The target was a universal stress protein from the Rhizobium/Agrobacterium group.

Target sequence: MYRTIICGIGMGPRQTASRLLRRAVALMDEGGSIVVMHVIENIPRRHLTELPEEFETTAIVDAERKLASLCKELGIPAMIEVRIGVAASLLVSVAREKSADLILVSSHVTDITDYVFSSIVDKVVRHAGCSVLIDRRPDHPWEGSASPAEDAAVF

Starting binder: MARRRRSRYSEEERRRLREKFERFSEKVFRKIERIPLTPEEKEYLRELREEYPRVREQDDPFGFYNYMIWLNAFRNYTKRQAERRRRR

Predicted complex (target, then binder):
């Protein structure tokens, strides 16, 4: 199916990330690879005091450890890429760098008829050199094959 | 009587997300208060505190999450630096 999948993990609960990773495994060719990627956006400025480069490295390492722990818990071997910057640009560039054939992302967006299209999704779709799959959660629990009770089961 | 389309989240869900952001941030700020900080670290903390109300007012789940990542990284960084200063 796909040889190299970029699995873009954003914000939200571990359950959302776990679902996306399991889907990546289901779409992967035998012997394929998964790259788990997270993008930390810069804090808007200023008054910002410049701190040593080790501070940015701390943020990256902290996120890498959380993603590694999740992958270990799920039994899913994956490479981990945490970058600081603009999410859409970095997803596209890492996909190119890794020669990925799928970018897989999760989104908490309602029906597209309700509002402006997300700039991250739009830029990824426009600029990706490979397939893009957007894993969307239904807001209505009624008729999808996916069960919205999984979100409610967090409590 | 036009129906207005709003957020993907109900008002109750938005309230819960905002409260989670506030509670998490308050907990981390309290932990940072126990860390001996350098003058540069104190100034950065002040800047983080000044940014907090802007993030809260934007009321955007992505903004909340991103702020919480940096705030937590600051706590971990400053805790590690303070431990280094205490050893040897």
């Amino acid at each position: 199916m796909y040889r190299t999948i970029i699995c873009g993990i954003g914000m939200g609960p571990r359950q959302t990330a776990s679902r996306l990773l399991r889907r990546a495994v289901a779409l992967m060719d035998e012997g394929g690879s998964i790259v788990v990627m997270h993008v930390i956006e810069n804090i808007p400025r200023r008054h910002l005091t410049e701190l040593p480069e080790e501070f940015e490295t701390t943020a990256i390492v902290d996120a890498e450890r959380k993603l590694a722990s999740l992958c270990k818990e799920l039994g899913i071997p994956a490479m981990i890429e945490v970058r600081i910057g603009v999410a859409a640009s970095l997803l596209v560039s890492v996909a190119r760098e890794k020669s990925a054939d799928l970018i897989l992302v999760s989104s908490h967006v309602t029906d597209i008829t309700d509002y402006v299209f997300s700039s991250i999704v739009d830029k990824v779709v426009r600029h990706a050199g490979c397939s893009v799959l957007i894993d969307r959660r239904p807001d209505h629990p009624w008729e999808g094959s996916a069960s919205p009770a999984e979100d409610a089961a967090v409590f | 009587m036009a129906r207005r389309r709003r957020s993907r989240y109900s008002e109750e869900e938005r309230r819960r997300l905002r409260e989670k952001f506030e509670r998490f941030s308050e907990k981390v700020f309290r932990k940072i208060e126990r860390i001996p900080l350098t003058p540069e670290e104190k100034e950065y903390l002040r800047e983080l505190r000044e940014e907090y109300p802007r993030v809260r007012e934007q009321d955007d789940p992505f903004g909340f999450y991103n702020y919480m990542i940096w705030l937590n990284a600051f706590r971990n960084y400053t805790k590690r630096q303070a431990e280094r200063r205490r050893r040897r």

Every structure and outcome described here was predicted, and none was measured.

## Trial 1: Positions 43 and 47

The starting binder, the first parent, received leucine in place of Glu43 and histidine in place of Glu47, both in helix 2. Glu43 had only grazed target Thr49, whereas Glu47 had hydrogen-bonded to it and rested against His47 and Leu48. The variant was inferior by the score and was dropped. Leu43 found no lasting partner, and the new histidine lay against target Arg45 and His47. Losing the bonds to Thr49 may have been the cost.

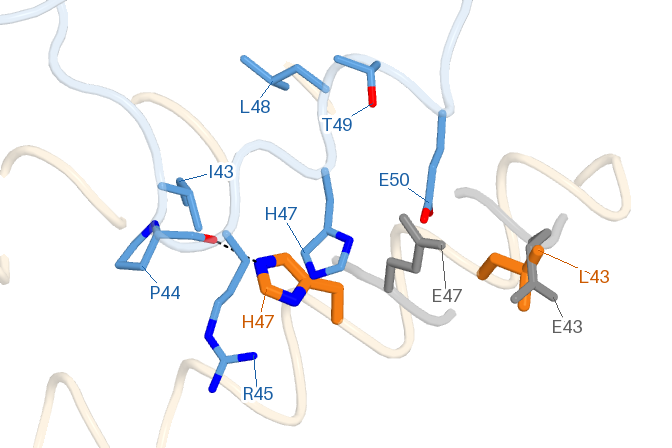
Histidine in place of Glu47 and leucine in place of Glu43 near target Arg45, His47 and Thr49, with old side chains gray, new ones orange and target residues blue. Each close-up shows one of several predicted models, with close polar atoms joined by dashes; the text counts only contacts that most of the models share.

## Trial 2: Positions 74 and 76

Helix 3 took leucine in place of Phe74, which had touched target Leu51 and Phe55, and glutamate in place of Asn76, which had hydrogen-bonded to Asp62. The score was about level, so the parent stayed. Leu74 retained Phe55, while Glu76 merely brushed Thr58. New contacts in the shifted pose, including binder Leu48 with target Ile43, perhaps compensated.

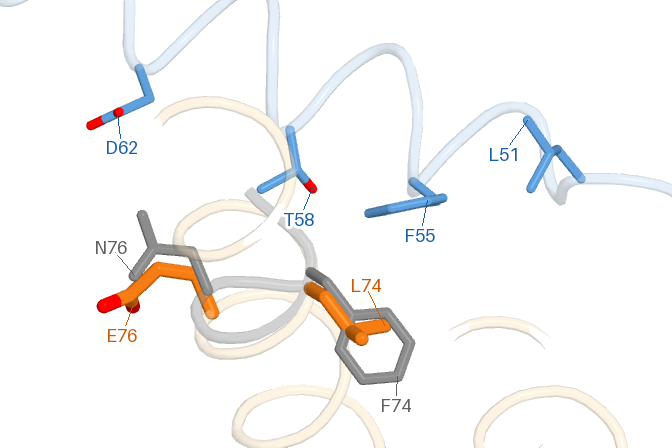
Leucine in place of Phe74 and glutamate in place of Asn76, with target Leu51, Phe55, Thr58 and Asp62.

## Trial 3: Positions 8 and 77

Lysine in place of Arg8 accompanied phenylalanine in place of Tyr77. The loop arginine had grazed target His108, Val109 and Asp139; the tyrosine, in helix 3, had covered Pro52, Glu54 and Phe55. A large predicted loss ruled out the pair. The binder adopted a different pose, with Lys8 free of steady contact and Phe77 keeping the tyrosine's partners while adding Thr58. These contacts did not explain so large a loss.

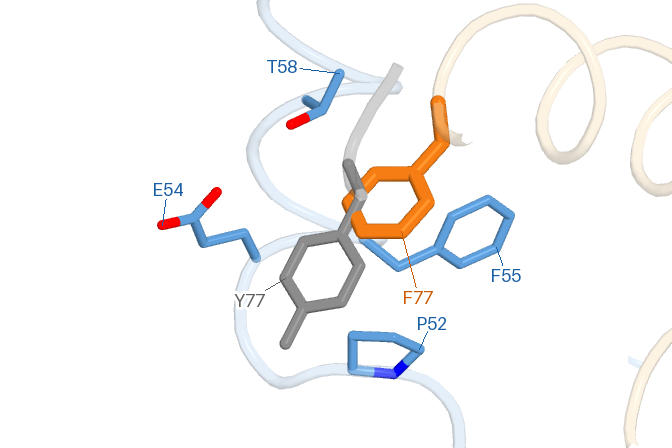
Phenylalanine in place of Tyr77, with target Pro52, Glu54, Phe55 and Thr58.

## Trial 4: Position 8

Glycine in place of Arg8 removed the side chain that had skimmed target His108, Val109 and Asp139. This design was superior by the score and became the parent. Gly8 only brushed target Thr110, but the pose shifted: binder Tyr44 exchanged Phe55 for Pro52, and Ala73 reached Thr58. A more flexible loop may have let the helices settle differently.

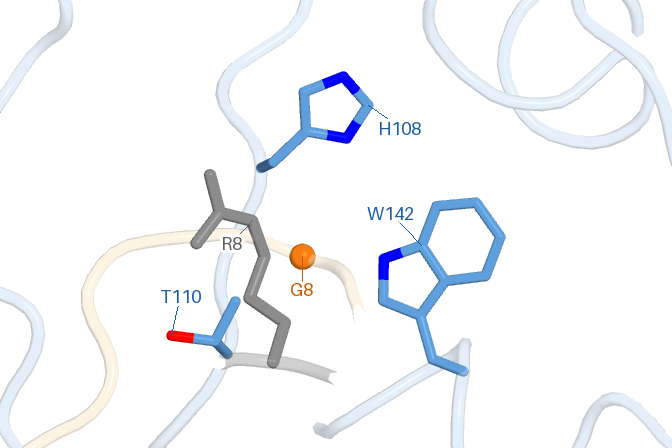
Glycine in place of Arg8 near target His108, Thr110 and Trp142, with the old binder superimposed on the new pose.

## Trial 5: Positions 76 and 80

Serine in place of Asn76 and glutamate in place of Arg80 altered helix 3 residues that had hydrogen-bonded to target Asp62 and Thr58, respectively. The result was far inferior by the score and was discarded. Both bonds disappeared as the pose shifted. Serine was probably too short, and glutamate could not donate a hydrogen bond as arginine had, though their effects were not separated.

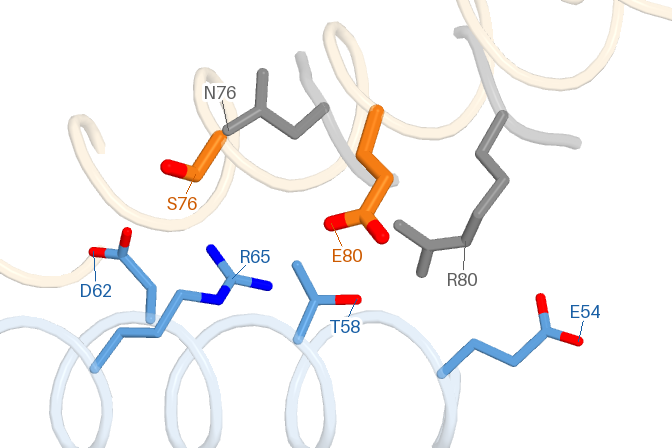
Serine in place of Asn76 and glutamate in place of Arg80, with target Glu54, Thr58 and Asp62.

## Trial 6: Positions 9 and 62

The loop received serine in place of Tyr9, which had lightly touched target Pro13 and Trp142, and helix 3 leucine in place of Phe62, which had rested on Met11. With little predicted change, neither was kept. Ser9 had no steady partner, and Leu62 met target Thr110 and Val116 in a shifted pose. Contacts made and broken elsewhere apparently balanced out.

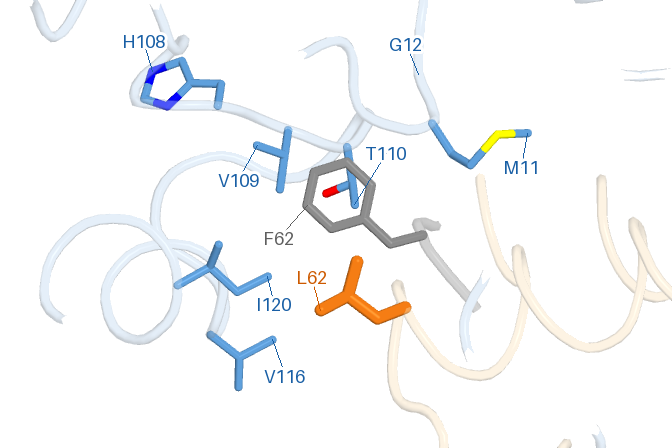
Leucine in place of Phe62, with target Met11, Thr110 and Val116.

## Trial 7: Positions 24 and 73

Methionine in place of Phe24, in helix 1, came with glutamine in place of Ala73, in helix 3. Phe24 had lain against target Phe155, and Ala73 against Phe55, Thr58 and Ala59. The predicted loss was large, and the parent stood. In a different pose, Met24 lost contact and Gln73 scarcely reached Phe55. Glutamine may have been too bulky for the alanine's site, although losing the aromatic pairing could also have mattered.

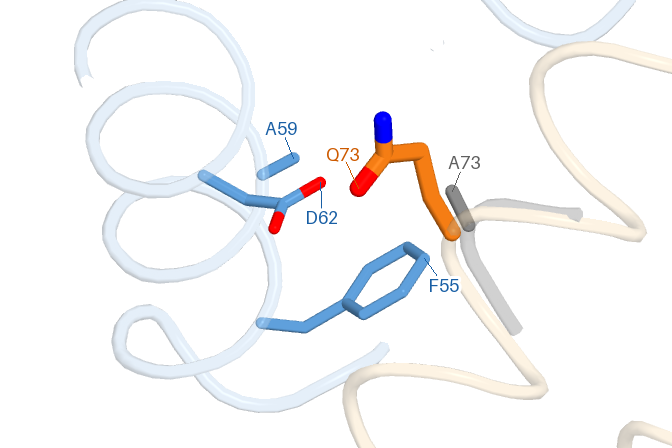
Glutamine in place of Ala73 near target Phe55, Ala59 and Asp62, with the old binder overlaid on the new pose.

## Trial 8: Positions 20 and 51

Helix 1 took glutamate in place of Lys20, which had formed a salt bridge with target Asp151, and helix 2 took tyrosine in place of Glu51, which had touched Ile43 and Pro44. A predicted gain made this the parent. Glu20 gave up the bridge, Tyr51 kept the same partners, and the pose shifted. An aromatic ring plausibly suited that nonpolar patch better than a carboxylate, but neither replacement was tested alone.

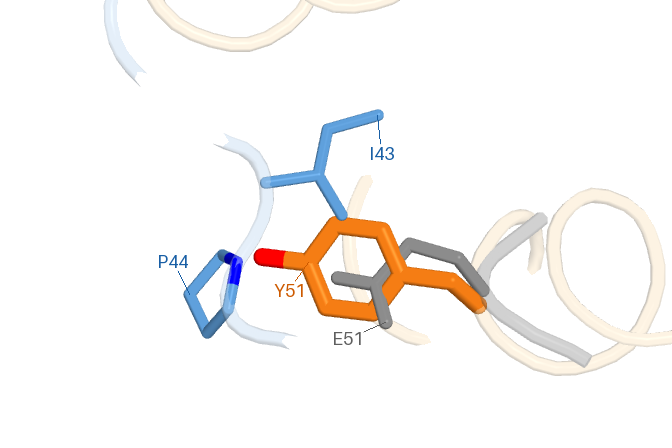
Tyrosine in place of Glu51, with target Ile43 and Pro44.

## Trial 9: Positions 53 and 54

Glutamate in place of Pro53 and aspartate in place of Arg54 changed helix 2 residues that had lacked steady target contact. The variant roughly matched the parent by the score and was not retained. Asp54 formed a salt bridge with target Arg46 and a hydrogen bond to His47. However, the shifted pose drew binder Tyr44 off Arg45, Leu51 and Phe55, possibly cancelling the benefit.

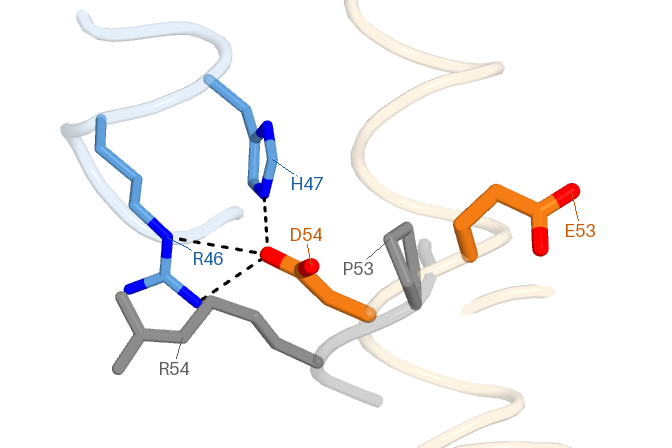
Aspartate in place of Arg54 and glutamate in place of Pro53, with target Arg46 and His47.

## Trial 10: Positions 26 and 44

Arginine in place of Glu26, in helix 1, was paired with isoleucine in place of Tyr44, in helix 2. Glu26 had made no lasting contact; Tyr44 had touched target Arg45, Leu51 and Phe55. Superior by the score, the pair was carried forward. Arg26 remained unengaged, while Ile44 nestled among target Leu48, Leu51, Pro52 and Phe55. Binder Glu47 also gained hydrogen bonds to the backbone of target Arg46 and Leu48. The compact isoleucine may have fitted this hydrophobic surface better, though a contribution from Arg26 was not excluded.

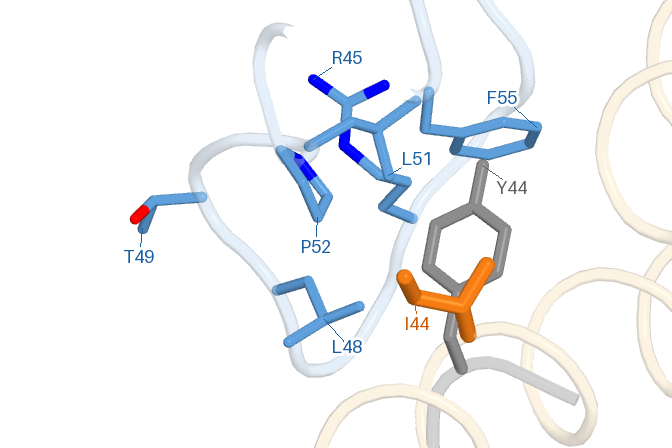
Isoleucine in place of Tyr44, with target Leu48, Leu51, Pro52 and Phe55.

## Trial 11: Positions 5 and 77

The replacements were tyrosine in place of Arg5, a loop residue without a steady partner, and serine in place of Tyr77, which had covered target Pro52, Glu54, Phe55 and Thr58. They brought a predicted loss and were set aside. In the shifted pose, Tyr5 grazed target Pro141 and Ser77 kept only Thr58. Removing the broad ring at position 77 seemed the likelier cause.

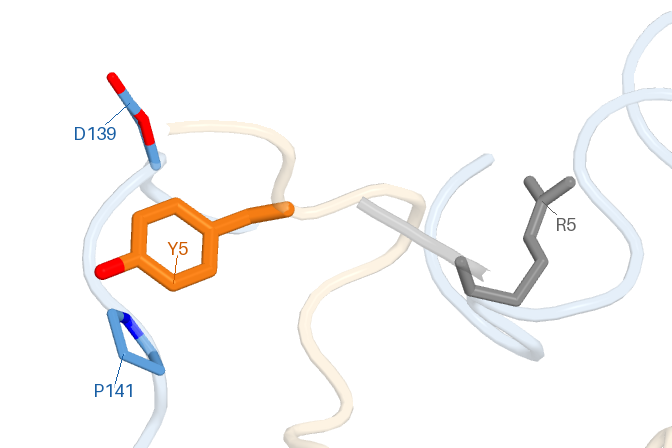
Tyrosine in place of Arg5 near target Asp139 and Pro141, with the old binder superimposed on the new pose.

## Trial 12: Position 73

Asparagine in place of Ala73 enlarged a side chain that had sat against target Thr58 and Ala59. By the score, the variant was far inferior, and alanine stayed. Asn73 touched target Phe55 and Ala59, but the pose shifted, separating binder Ile44 from Leu48 and Phe55 and breaking the bond from Glu47 to the His47 backbone. Together with the glutamine trial, this suggested a tight site with little room for a larger, polar group.

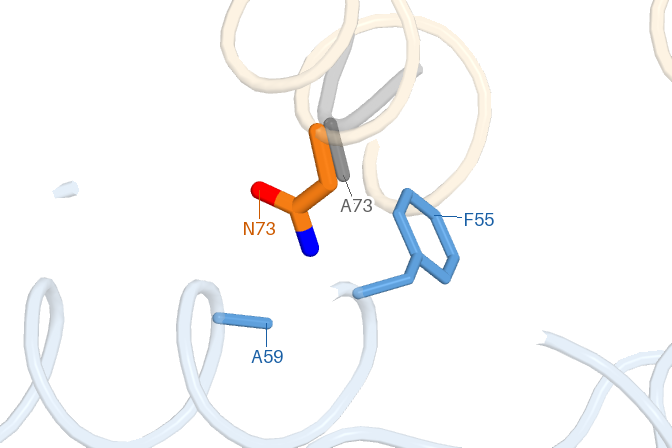
Asparagine in place of Ala73 near target Phe55 and Ala59, with the old binder overlaid on the new pose.

## Trial 13: Position 62

Arginine was tried in place of Phe62, which in this parent had leaned on target Phe117. The score hardly moved, and the parent was retained. Arg62 formed a salt bridge with target Glu41 and touched Ile120. Like leucine earlier, it found alternative partners, suggesting a tolerant position.

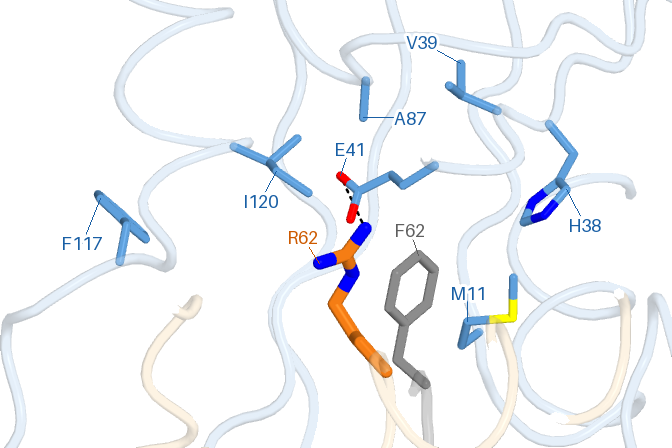
Arginine in place of Phe62, with target Glu41, Phe117 and Ile120.

## Trial 14: Positions 24 and 77

The binder received arginine in place of Phe24, which had touched target Phe155, and alanine in place of Tyr77, which had spanned Pro52, Glu54, Phe55 and Thr58. A predicted loss followed, and neither was kept. Arg24 hydrogen-bonded to the Phe155 backbone, Ala77 lost Pro52, and the shifted pose took binder Ile44 off target Leu48 and Leu51. Reduced aromatic packing at either site could have been responsible.

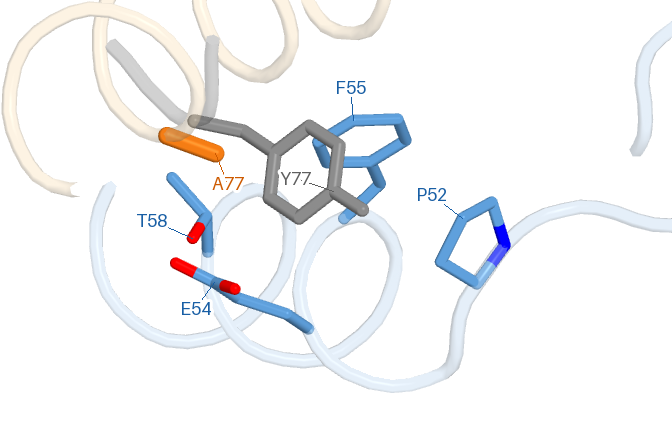
Alanine in place of Tyr77, with target Pro52, Glu54, Phe55 and Thr58.

## Trial 15: Position 5

Tryptophan in place of Arg5 changed a loop residue that had held no steady target contact. The outcome was neutral by the score, leaving the parent in place. Trp5 found no lasting partner either, so its large ring presumably added nothing to the interface.

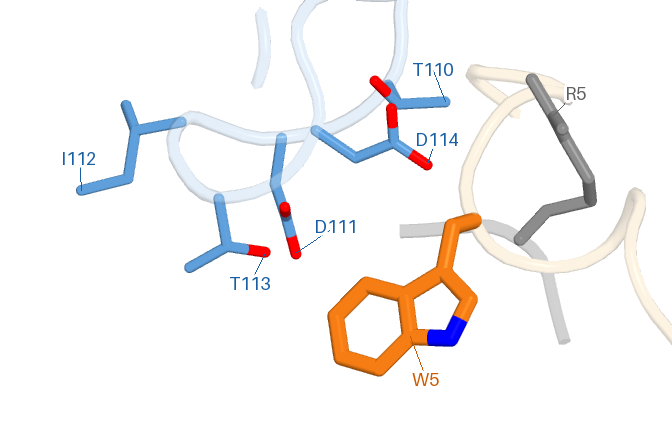
Tryptophan in place of Arg5, with target residues Thr110 through Asp114.

## The final design and what the predictions favored

The best design came from trial 10 and was far superior to the start by the score, with a confidently predicted interface. It carried Gly8, Glu20, Arg26, Ile44 and Tyr51.

Final binder: MARRRRSGYSEEERRRLREEFERFSRKVFRKIERIPLTPEEKEILRELREYYPRVREQDDPFGFYNYMIWLNAFRNYTKRQAERRRRR

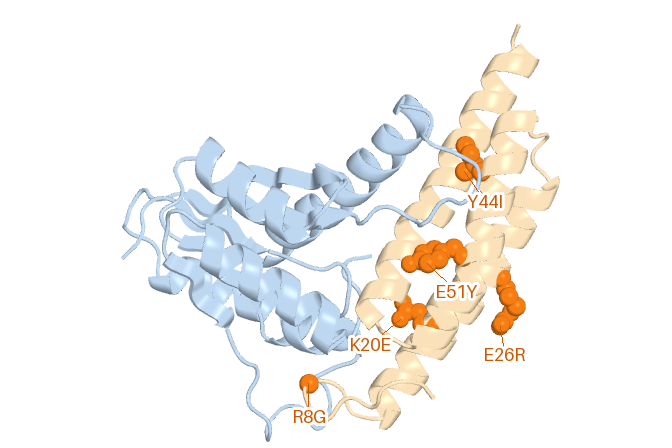
The final complex, with the target pale blue, the binder pale orange and side chains differing from the start as orange spheres.

The predictions favored a hydrophobic core around target Phe55, built from binder Ile44, Trp70, Phe74 and Tyr77. Trp70, never varied, also reached target Ile40, Ile43 and Ile84 and hydrogen-bonded to the Glu41 backbone. The preferred side chains were compact and aliphatic at position 44, aromatic at 24 and 51, and tyrosine at 77, although all these preferences came from paired replacements. Single replacements supported a small alanine at 73 and glycine at loop position 8.

Around that core, the predictions favored keeping polar links: binder Glu47 to the backbone of target residues 46 to 48, and Asn76 and Arg80 to target Asp62 and Thr58. The changes to avoid were a larger polar residue at 73, removal of the tyrosine at 77, and loss of the hydrogen bonds at 76 and 80 together. New salt bridges from positions 54 or 62, and extra bulk at position 5, brought no predicted gain.